User: The target is the ribosomal protein L7Ae/L30e/S12e/Gadd45 domain-containing protein from an Acidobacteriota bacterium.

Target sequence: MTKDQAVASPETLFGFAVRARILLVGRDNIARARGRLHFVLVTEDLSANSRDEILEDFRHYPVVACYTSAELEKLLGVRNTKVVGFRKSTLAQSIYLALKEHRIHSPA

Starting antibody Fv, with heavy (HC) and light (LC) chains each numbered sequentially: VH: QVQLQQSGSELVRPGASVKLSCKASGYTFTNYFMHWVKQRPGQGLEWIGTIFFSDGGTYYDEKFKNKATLTVDTSSSTAFMQLSSLTSEDSAVYFCTRRPVIPEEGYGFQYWGQGTLVTVSA VL: QAVVTQESALTTSPGETVTLTCRSSTGAIDDETSVNWVQEKPDHFFTGLIGDTNKALPGVPARFSGSLIGHKAALTITGAQTEDESVYFCALADGVIAVFGGGTKLTVL

Co-folded model of the target and the binder:
Amino acid sequence: MTKDQAVASPETLFGFAVRARILLVGRDNIARARGRLHFVLVTEDLSANSRDEILEDFRHYPVVACYTSAELEKLLGVRNTKVVGFRKSTLAQSIYLALKEHRIHSPA
Amino acid sequence: QVQLQQSGSELVRPGASVKLSCKASGYTFTNYFMHWVKQRPGQGLEWIGTIFFSDGGTYYDEKFKNKATLTVDTSSSTAFMQLSSLTSEDSAVYFCTRRPVIPEEGYGFQYWGQGTLVTVSA
Amino acid sequence: QAVVTQESALTTSPGETVTLTCRSSTGAIDDETSVNWVQEKPDHFFTGLIGDTNKALPGVPARFSGSLIGHKAALTITGAQTEDESVYFCALADGVIAVFGGGTKLTVL
């Protein structure tokens, strides 16, 4: 199984993601980084309407739905945040693999 | 010319500790992961752990969590590995190698240190 | 924890094409796994060959290529040279963790 290969826990990977500064917080920042964006994470407590808007806006990028906003605060140190982008990097690839079961959109 | 220069061979007694170094030269500043790897004869390569060079964040294989301690000194561009409570099982050659964080800086394990032999002998 | 398995030894001849494989105990290796290949020459001289499964590193001869074959990663040497006699390691790696195989000793006769 791909998720069981050489991949650290999501908690560990997110700690490194903060240190490496590959996080993009908010729709405007994510949109500005499209050429360098790996995937988008939305929280489970994002409204259905807002999620549909995100899926349309970023239909050419993978999207993962995992964690509440409160859980993201613990993992990433971001407050009141329901949408986070991950810059292209080996670290983003690792996080995307670790969250394989939570993917809600995978473009062709 | 990127080089990873490791410290010299160590001959130590069981129970002692040793601190190995890996100095990077030929770099401009970049974010990267420094990996440490153990090679015993006939055993292949064992990954020990990783340190994020710019701020010292670490992650270890479970087998080495209580054996190895990774640190960095960014001012001298040097990574360190301390091995504690040495036994004969720790006799090996130890390597440092780096991986970039972002693809614009490269792929894979391009650069390797020359290795440091550690011999634990009664 | 994953165990990465490689052929212990392979023999080829100059000019032949040889393929080394890399398998994971925890499942199939696919396009979401970053596979790396490293060459060890005598006196512990390690150099990277392939990163991100199929991307040749700078200075690597064109005869080396990386790919996925079935559920395994593969390193192919097209037109082997006598200087290719070495030990080859694969590693399944992300930015944080790396799991190395036992290595394949390639003999070129």
């Amino acid at each position: 199984m791909t998720k069981d290969q050489a991949v650290a826990s999501p908690e560990t990977l997110f700690g490194f993601a903060v240190r490496a500064r590959i996080l993009l917080v908010g729709r405007d920042n994510i949109a500005r980084a499209r050429g360098r964006l790996h995937f988008v994470l939305v929280t489970e407590d994002l409204s259905a309407n807002s999620r549909d808007e995100i899926l349309e806006d970023f239909r050419h990028y993978p999207v993962v739905a995992c964690y509440t906003s409160a859980e993201l605060e613990k993992l990433l140190g971001v407050r009141n945040t329901k949408v986070v982008g991950f810059r292209k990097s080996t670290l983003a690839q690792s996080i995307y693999l670790a969250l394989k079961e939570h993917r809600i959109h995978s473009p062709a | 010319q990127v080089q990873l220069q490791q410290s010299g061979s160590e001959l130590v007694r069981p129970g002692a500790s040793v601190k190995l170094s890996c100095k990077a030269s030929g770099y401009t500043f970049t974010n990267y992961f420094m990996h440490w790897v153990k090679q015993r004869p006939g055993q292949g390569l064992e990954w020990i752990g990783t340190i994020f060079f710019s701020d010292g964040g670490t992650y270890y294989d479970e087998k080495f969590k209580n054996k190895a301690t990774l640190t960095v000194d960014t001012s001298s561009s040097t990574a360190f590995m301390q091995l504690s409570s040495l036994t004969s099982e720790d006799s090996a050659v130890y390597f440092c190698t780096r991986r970039p964080v972002i693809p614009e800086e490269g792929y894979g394990f391009q650069y390797w240190g020359q290795g440091t032999l550690v011999t634990v002998s009664a | 924890q994953a165990v990465v398995t490689q052929e212990s030894a392979l023999t080829t001849s100059p000019g032949e094409t040889v393929t080394l494989t890399c398998r994971s105990s925890t499942g199939a290796i696919d396009d979401e796994t970053s596979v790396n290949w490293v060459q060890e020459k005598p006196d512990h001289f390690f150099t990277g060959l392939i990163g991100d499964t199929n991307k040749a590193l700078p200075g690597v001869p064109a005869r080396f290529s990386g790919s996925l074959i079935g559920h395994k990663a593969a390193l192919t040497i097209t037109g082997a040279q006598t200087e290719d006699e070495s030990v080859y390691f694969c590693a399944l790696a992300d930015g944080v963790i790396a799991v190395f195989g036992g290595g394949t000793k390639l003999t070129v006769l």

Advisor: Every structure and binding effect described here is computed, not measured.

User: The first step makes the replacements HC T58W and HC P103F. T58 grazes target F16, and P103 grazes target K88 and S89. How do they affect binding strength?

Advisor: Predicted strength increases, and this becomes the baseline. HC W58 still only grazes F16. HC F103 forms a backbone hydrogen bond with target K88 and packs against K88, S89, T90 and Q93. Unlike proline, phenylalanine offers a backbone NH and a broad ring, which may help, though neither replacement is tested alone.

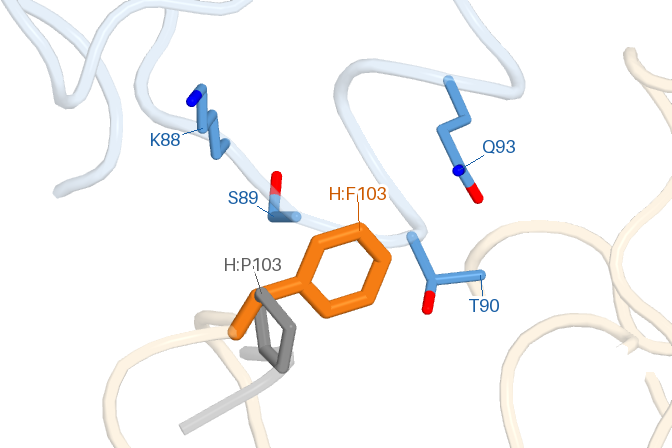
HC P103F beside target K88, S89, T90 and Q93, with the old side chain gray, the new orange and the target blue. In every panel, a dashed line is a polar contact in that particular model; a bond that most other predictions lack is treated as absent in the text.

User: HC Y59 rests against target T12 and F16. Does binding drop with HC Y59D?

Advisor: Yes, it is predicted to drop sharply, with no reliable pose. A short, charged side chain is probably a poor substitute for a ring beside F16.

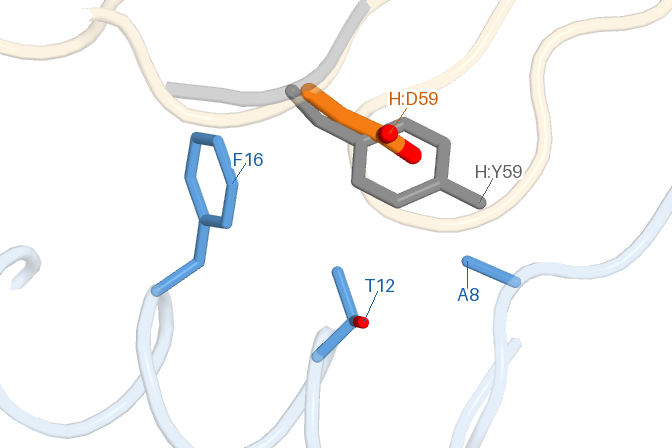
HC Y59D overlaid on the baseline pose, near target A8, T12 and F16.

User: HC F33 contacts target F16 and A20, while HC Y59 contacts T12 and F16. Is binding better or worse with HC F33Y and HC Y59F?

Advisor: Much worse, by prediction, and the pose is uncertain. Both rings survive, so adding one hydroxyl, removing the other, or both may be responsible.

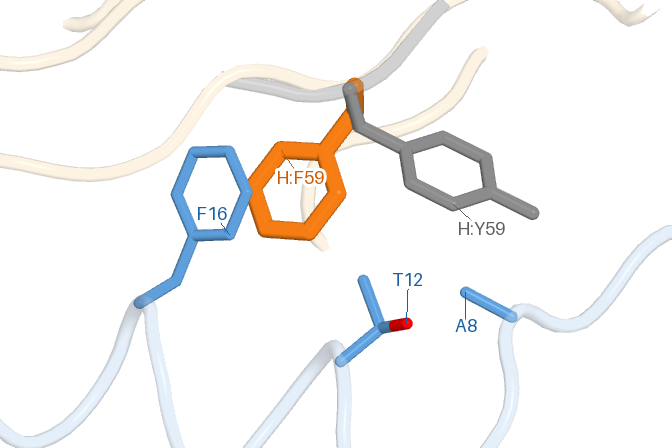
HC Y59F overlaid on the baseline pose, near target A8, T12 and F16.

User: HC F52 lies against target F16, R19 and A20. LC E32 touches target L97 and forms a salt bridge with R103. Could HC F52S with LC E32L boost binding?

Advisor: No, binding is expected to fall steeply, and no dependable pose emerges. Serine gives up the ring's surface and leucine cannot form the salt bridge, so either could matter.

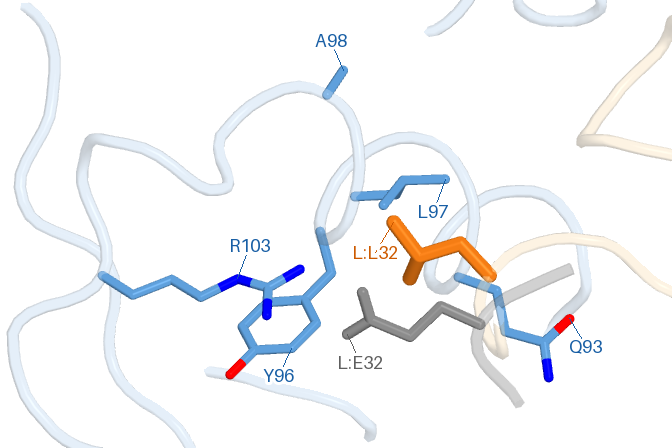
LC E32L overlaid on the baseline pose, near target Q93, Y96, L97, A98 and R103.

User: HC I102 only brushes target I22, R87, K88 and S89. What does HC I102L do to affinity?

Advisor: It raises predicted affinity greatly and joins the baseline. HC L102 packs against target I22 and R87. The pose shifts, giving hydrogen bonds from HC R99 to target T90 and LC D94 to target S94, while some aromatic contacts lapse. Leucine branches farther from the backbone than isoleucine, which probably fits this nonpolar spot better.

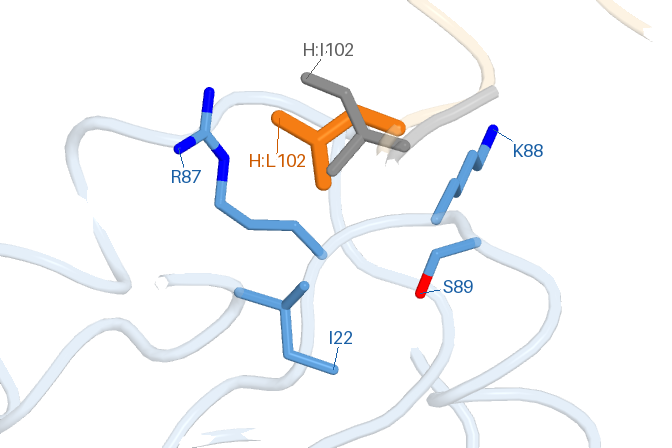
HC I102L beside target I22, R87, K88 and S89.

User: HC V101 sits against target A20, and LC D52 hydrogen-bonds to target Q93. What is the impact of HC V101S with LC D52F?

Advisor: Computed binding strength decreases sharply, leaving no trustworthy pose. The pair removes a nonpolar contact and puts a bulky ring where a hydrogen bond was, and the effects cannot be separated.

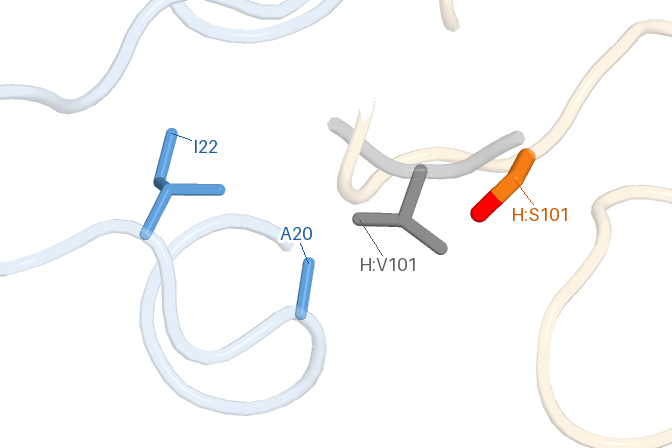
HC V101S near target A20 and I22.

User: Next come HC W58T, HC E104D and LC S34N. W58 grazes target R19, E104 forms salt bridges with target R36 and R87, and S34 brushes target T90 and Q93. Does binding drop?

Advisor: No, it holds about steady in the prediction, so the baseline stays. The pose shifts, and HC T58 remains peripheral. HC D104 keeps the R87 bridge but merely touches R36. LC N34 gains a hydrogen bond to target Q93, while LC G95 loses one to T90. Gains and losses may cancel.

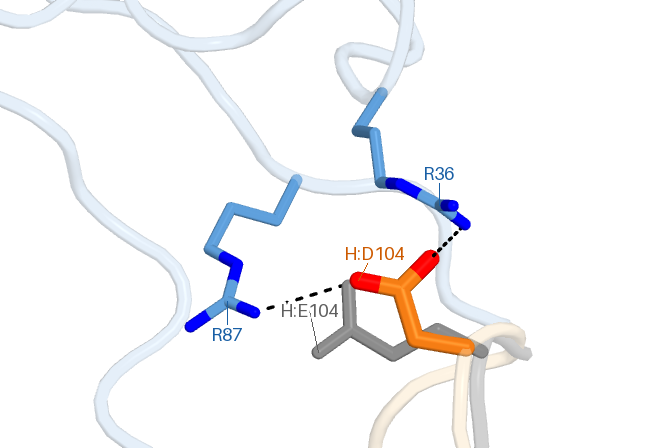
HC E104D beside target R36 and R87.

User: In the baseline, HC F52 contacts target F16 and R19. Does HC F52Y leave binding better or worse?

Advisor: Worse, as modelled. The tyrosine lies against target R19 and A20 rather than F16, and LC V96 loses its packing on target L91. The site may poorly accommodate anything beyond a plain phenyl ring.

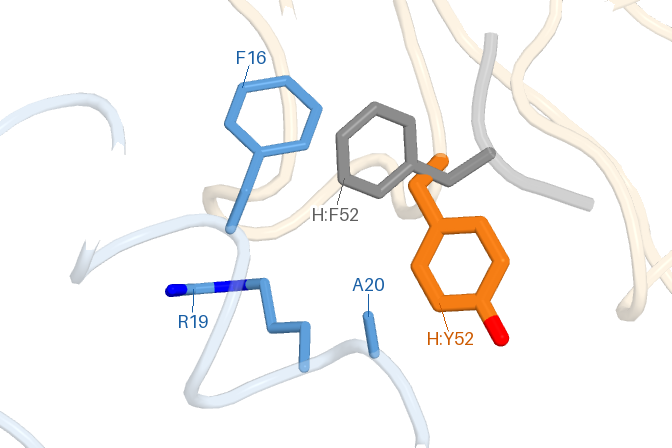
HC F52Y beside target F16, R19 and A20.

User: HC R99 hydrogen-bonds to target T90. Could HC R99N boost binding?

Advisor: No, predicted binding falls a long way, and the pose becomes unreliable. Asparagine can also donate hydrogen bonds, but is probably too short to reach T90.

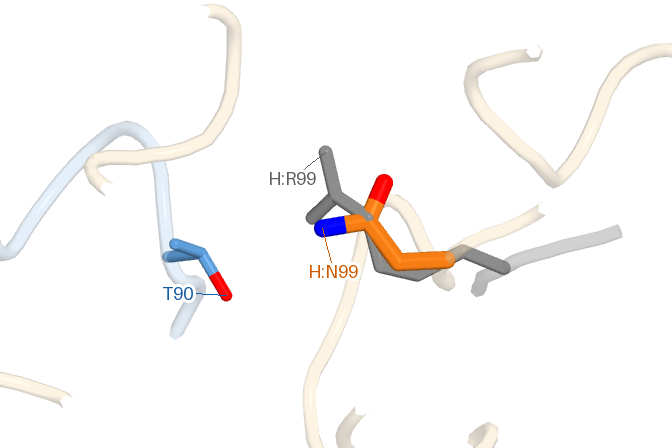
HC R99N near target T90.

User: LC S34 brushes target T90 and Q93, LC D94 hydrogen-bonds to target S94, and LC I97 has no consistent contact. What do LC S34N, D94G and I97T together do to affinity?

Advisor: They raise predicted affinity, and all three enter the baseline. LC N34 hydrogen-bonds to target Q93, the LC G94 backbone bonds to target T90, and LC T97 still lacks a consistent contact. HC R99 now also packs against T90. Glycine may let the loop settle closer, though no single replacement can take the credit.

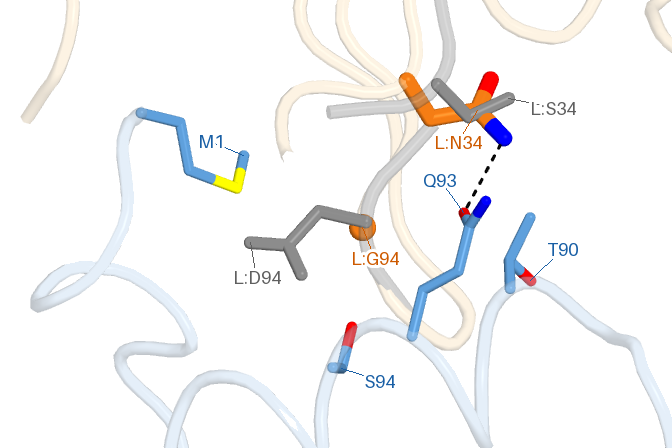
LC D94G and LC S34N among target M1, T90, Q93 and S94.

User: HC F52 now contacts target R19 and A20. HC F103 has its backbone bond to target K88 and covers K88, S89, T90 and Q93. How do HC F52W and HC F103D affect binding strength?

Advisor: Predicted strength decreases. HC W52 keeps both contacts. HC D103 keeps the backbone bond but no longer packs against T90 or Q93, and HC R99, LC G94 and LC G95 all lose their hydrogen bonds to T90. The smaller side chain at HC 103 or the larger ring at HC 52 could be unsettling that network.

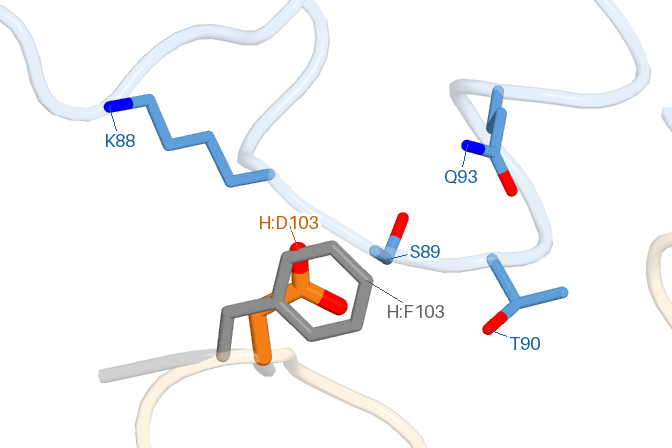
HC F103D beside target K88, S89, T90 and Q93.

User: HC V101 now skims target A20, I22, S89 and T90, HC E104 pairs with target R87, and LC T97 makes no lasting contact. Does binding drop with HC V101T, HC E104W and LC T97L?

Advisor: Yes, the predicted drop is large. HC T101 touches target A20 and hydrogen-bonds to R21, HC W104 lies against target R36 and R87, and LC L97 reaches target A6. These contacts apparently cannot offset losing the salt bridge and the T90 bonds from HC R99 and LC G94.

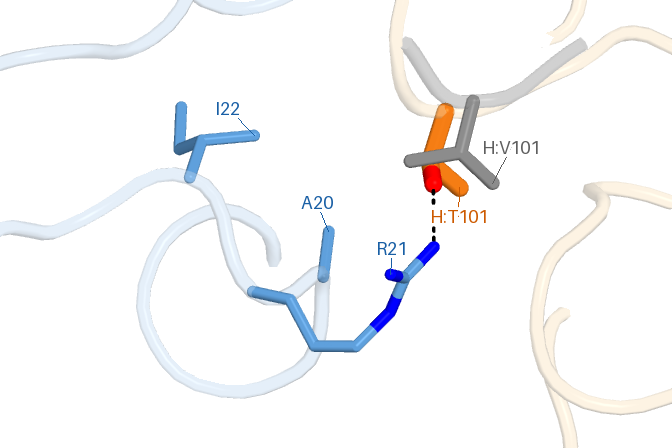
HC V101T beside target A20, R21 and I22.

User: HC S54 grazes target R19, and LC D52 hydrogen-bonds to target Q93. Is binding better or worse with HC S54A and LC D52Q?

Advisor: Worse, according to the prediction. HC A54 has no consistent contact, while LC Q52 keeps the Q93 bond. Elsewhere, HC R99 loses target T90 and HC L102 loses target I22. Those losses may matter, but the local contacts do not explain them.

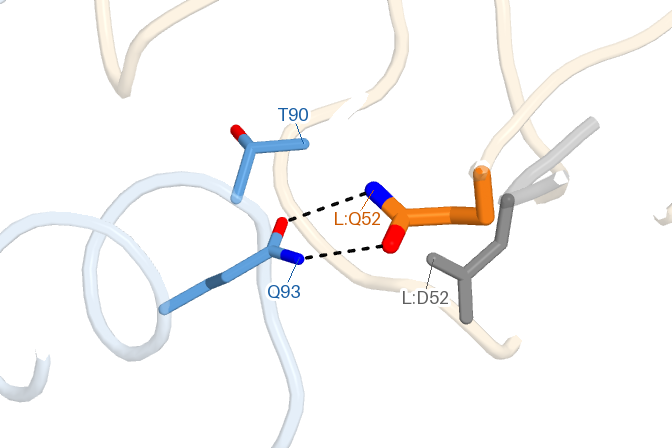
LC D52Q beside target T90 and Q93.

User: LC E32 touches target L97 and pairs with R103, while LC T33 has no regular partner. Could LC E32Y with LC T33I boost binding?

Advisor: No, binding is expected to weaken. LC Y32 packs against target Y96 and K100, and LC I33 finds no partner. The salt bridge disappears, along with the T90 bonds from LC G94 and G95, which plausibly outweighs the new packing and a new bond from LC N34 to T90.

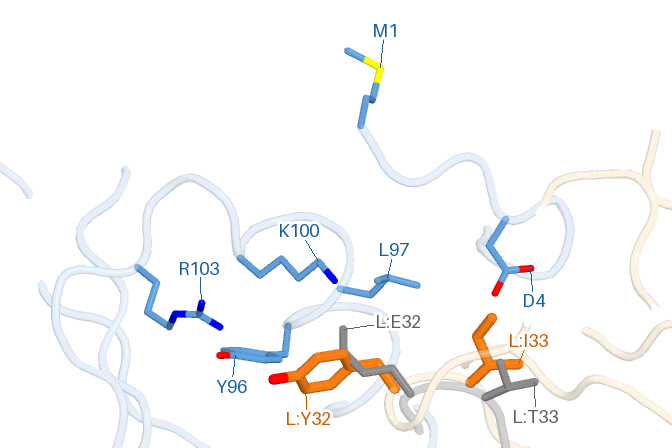
LC E32Y and LC T33I with target M1, D4, Y96, L97, K100 and R103.

User: HC F52 rests on target R19 and A20, and the LC G95 backbone hydrogen-bonds to target T90 and S94. What do HC F52D and LC G95T do to affinity?

Advisor: They lower predicted affinity greatly, and the antibody adopts a different pose. HC D52 forms a salt bridge with target R19. LC T95 keeps the T90 bond and both packs against and hydrogen-bonds to target L91, but loses S94. Removing the ring or crowding the glycine's position may displace the interface.

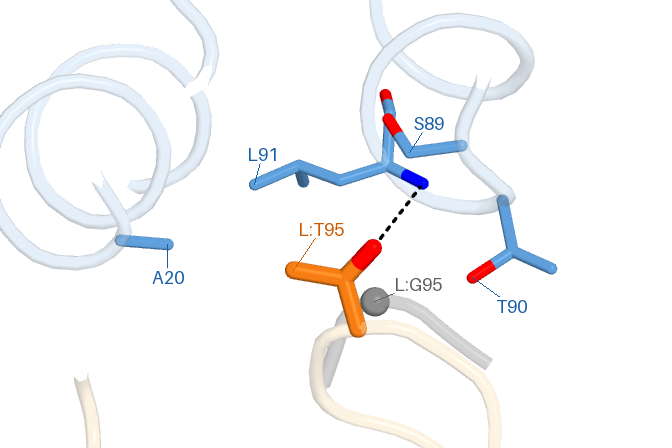
LC G95T near target A20, S89, T90 and L91, with the old binder overlaid on the new pose.

User: Which design is best overall, and what does this target want?

Advisor: The best carries HC T58W, I102L and P103F with LC S34N, D94G and I97T. It has a confidently modelled interface and is predicted to bind far better than the start.

Its sequence: VH: QVQLQQSGSELVRPGASVKLSCKASGYTFTNYFMHWVKQRPGQGLEWIGTIFFSDGGWYYDEKFKNKATLTVDTSSSTAFMQLSSLTSEDSAVYFCTRRPVLFEEGYGFQYWGQGTLVTVSA VL: QAVVTQESALTTSPGETVTLTCRSSTGAIDDETNVNWVQEKPDHFFTGLIGDTNKALPGVPARFSGSLIGHKAALTITGAQTEDESVYFCALAGGVTAVFGGGTKLTVL

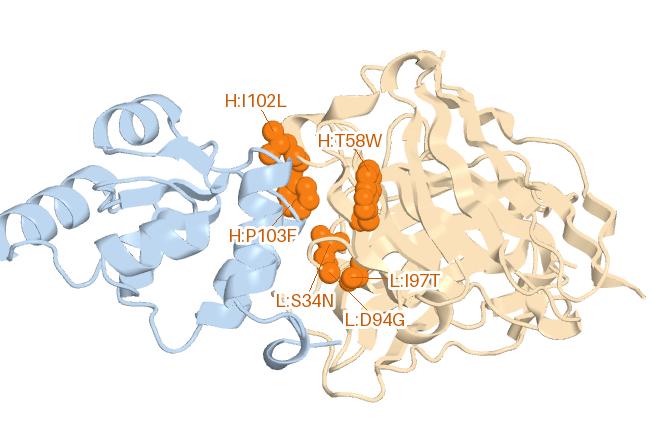
The whole final complex, with the target pale blue, the binder pale orange and the changed side chains as orange spheres.

The predictions favor hydrogen bonds around target T90, supplied by the long HC R99 and the backbones of LC G94 and G95. Nearby, they favor leucine at HC 102 against target I22 and R87, phenylalanine at HC 103 along target K88 to T90, and polar LC N34 and D52 facing target Q93. The best design also pairs acidic HC E104 and LC E32 with target R87 and R103, and covers target F16, R19, A20 and L91 with HC F33, F52 and Y59 and LC V96.

The clearest things to avoid are shortening HC R99, putting aspartate at HC 59 and adding a hydroxyl to HC F52. Evidence from combined replacements also argues against trading salt bridges for hydrophobic bulk, or gaining peripheral contacts at the expense of the bonds to target T90.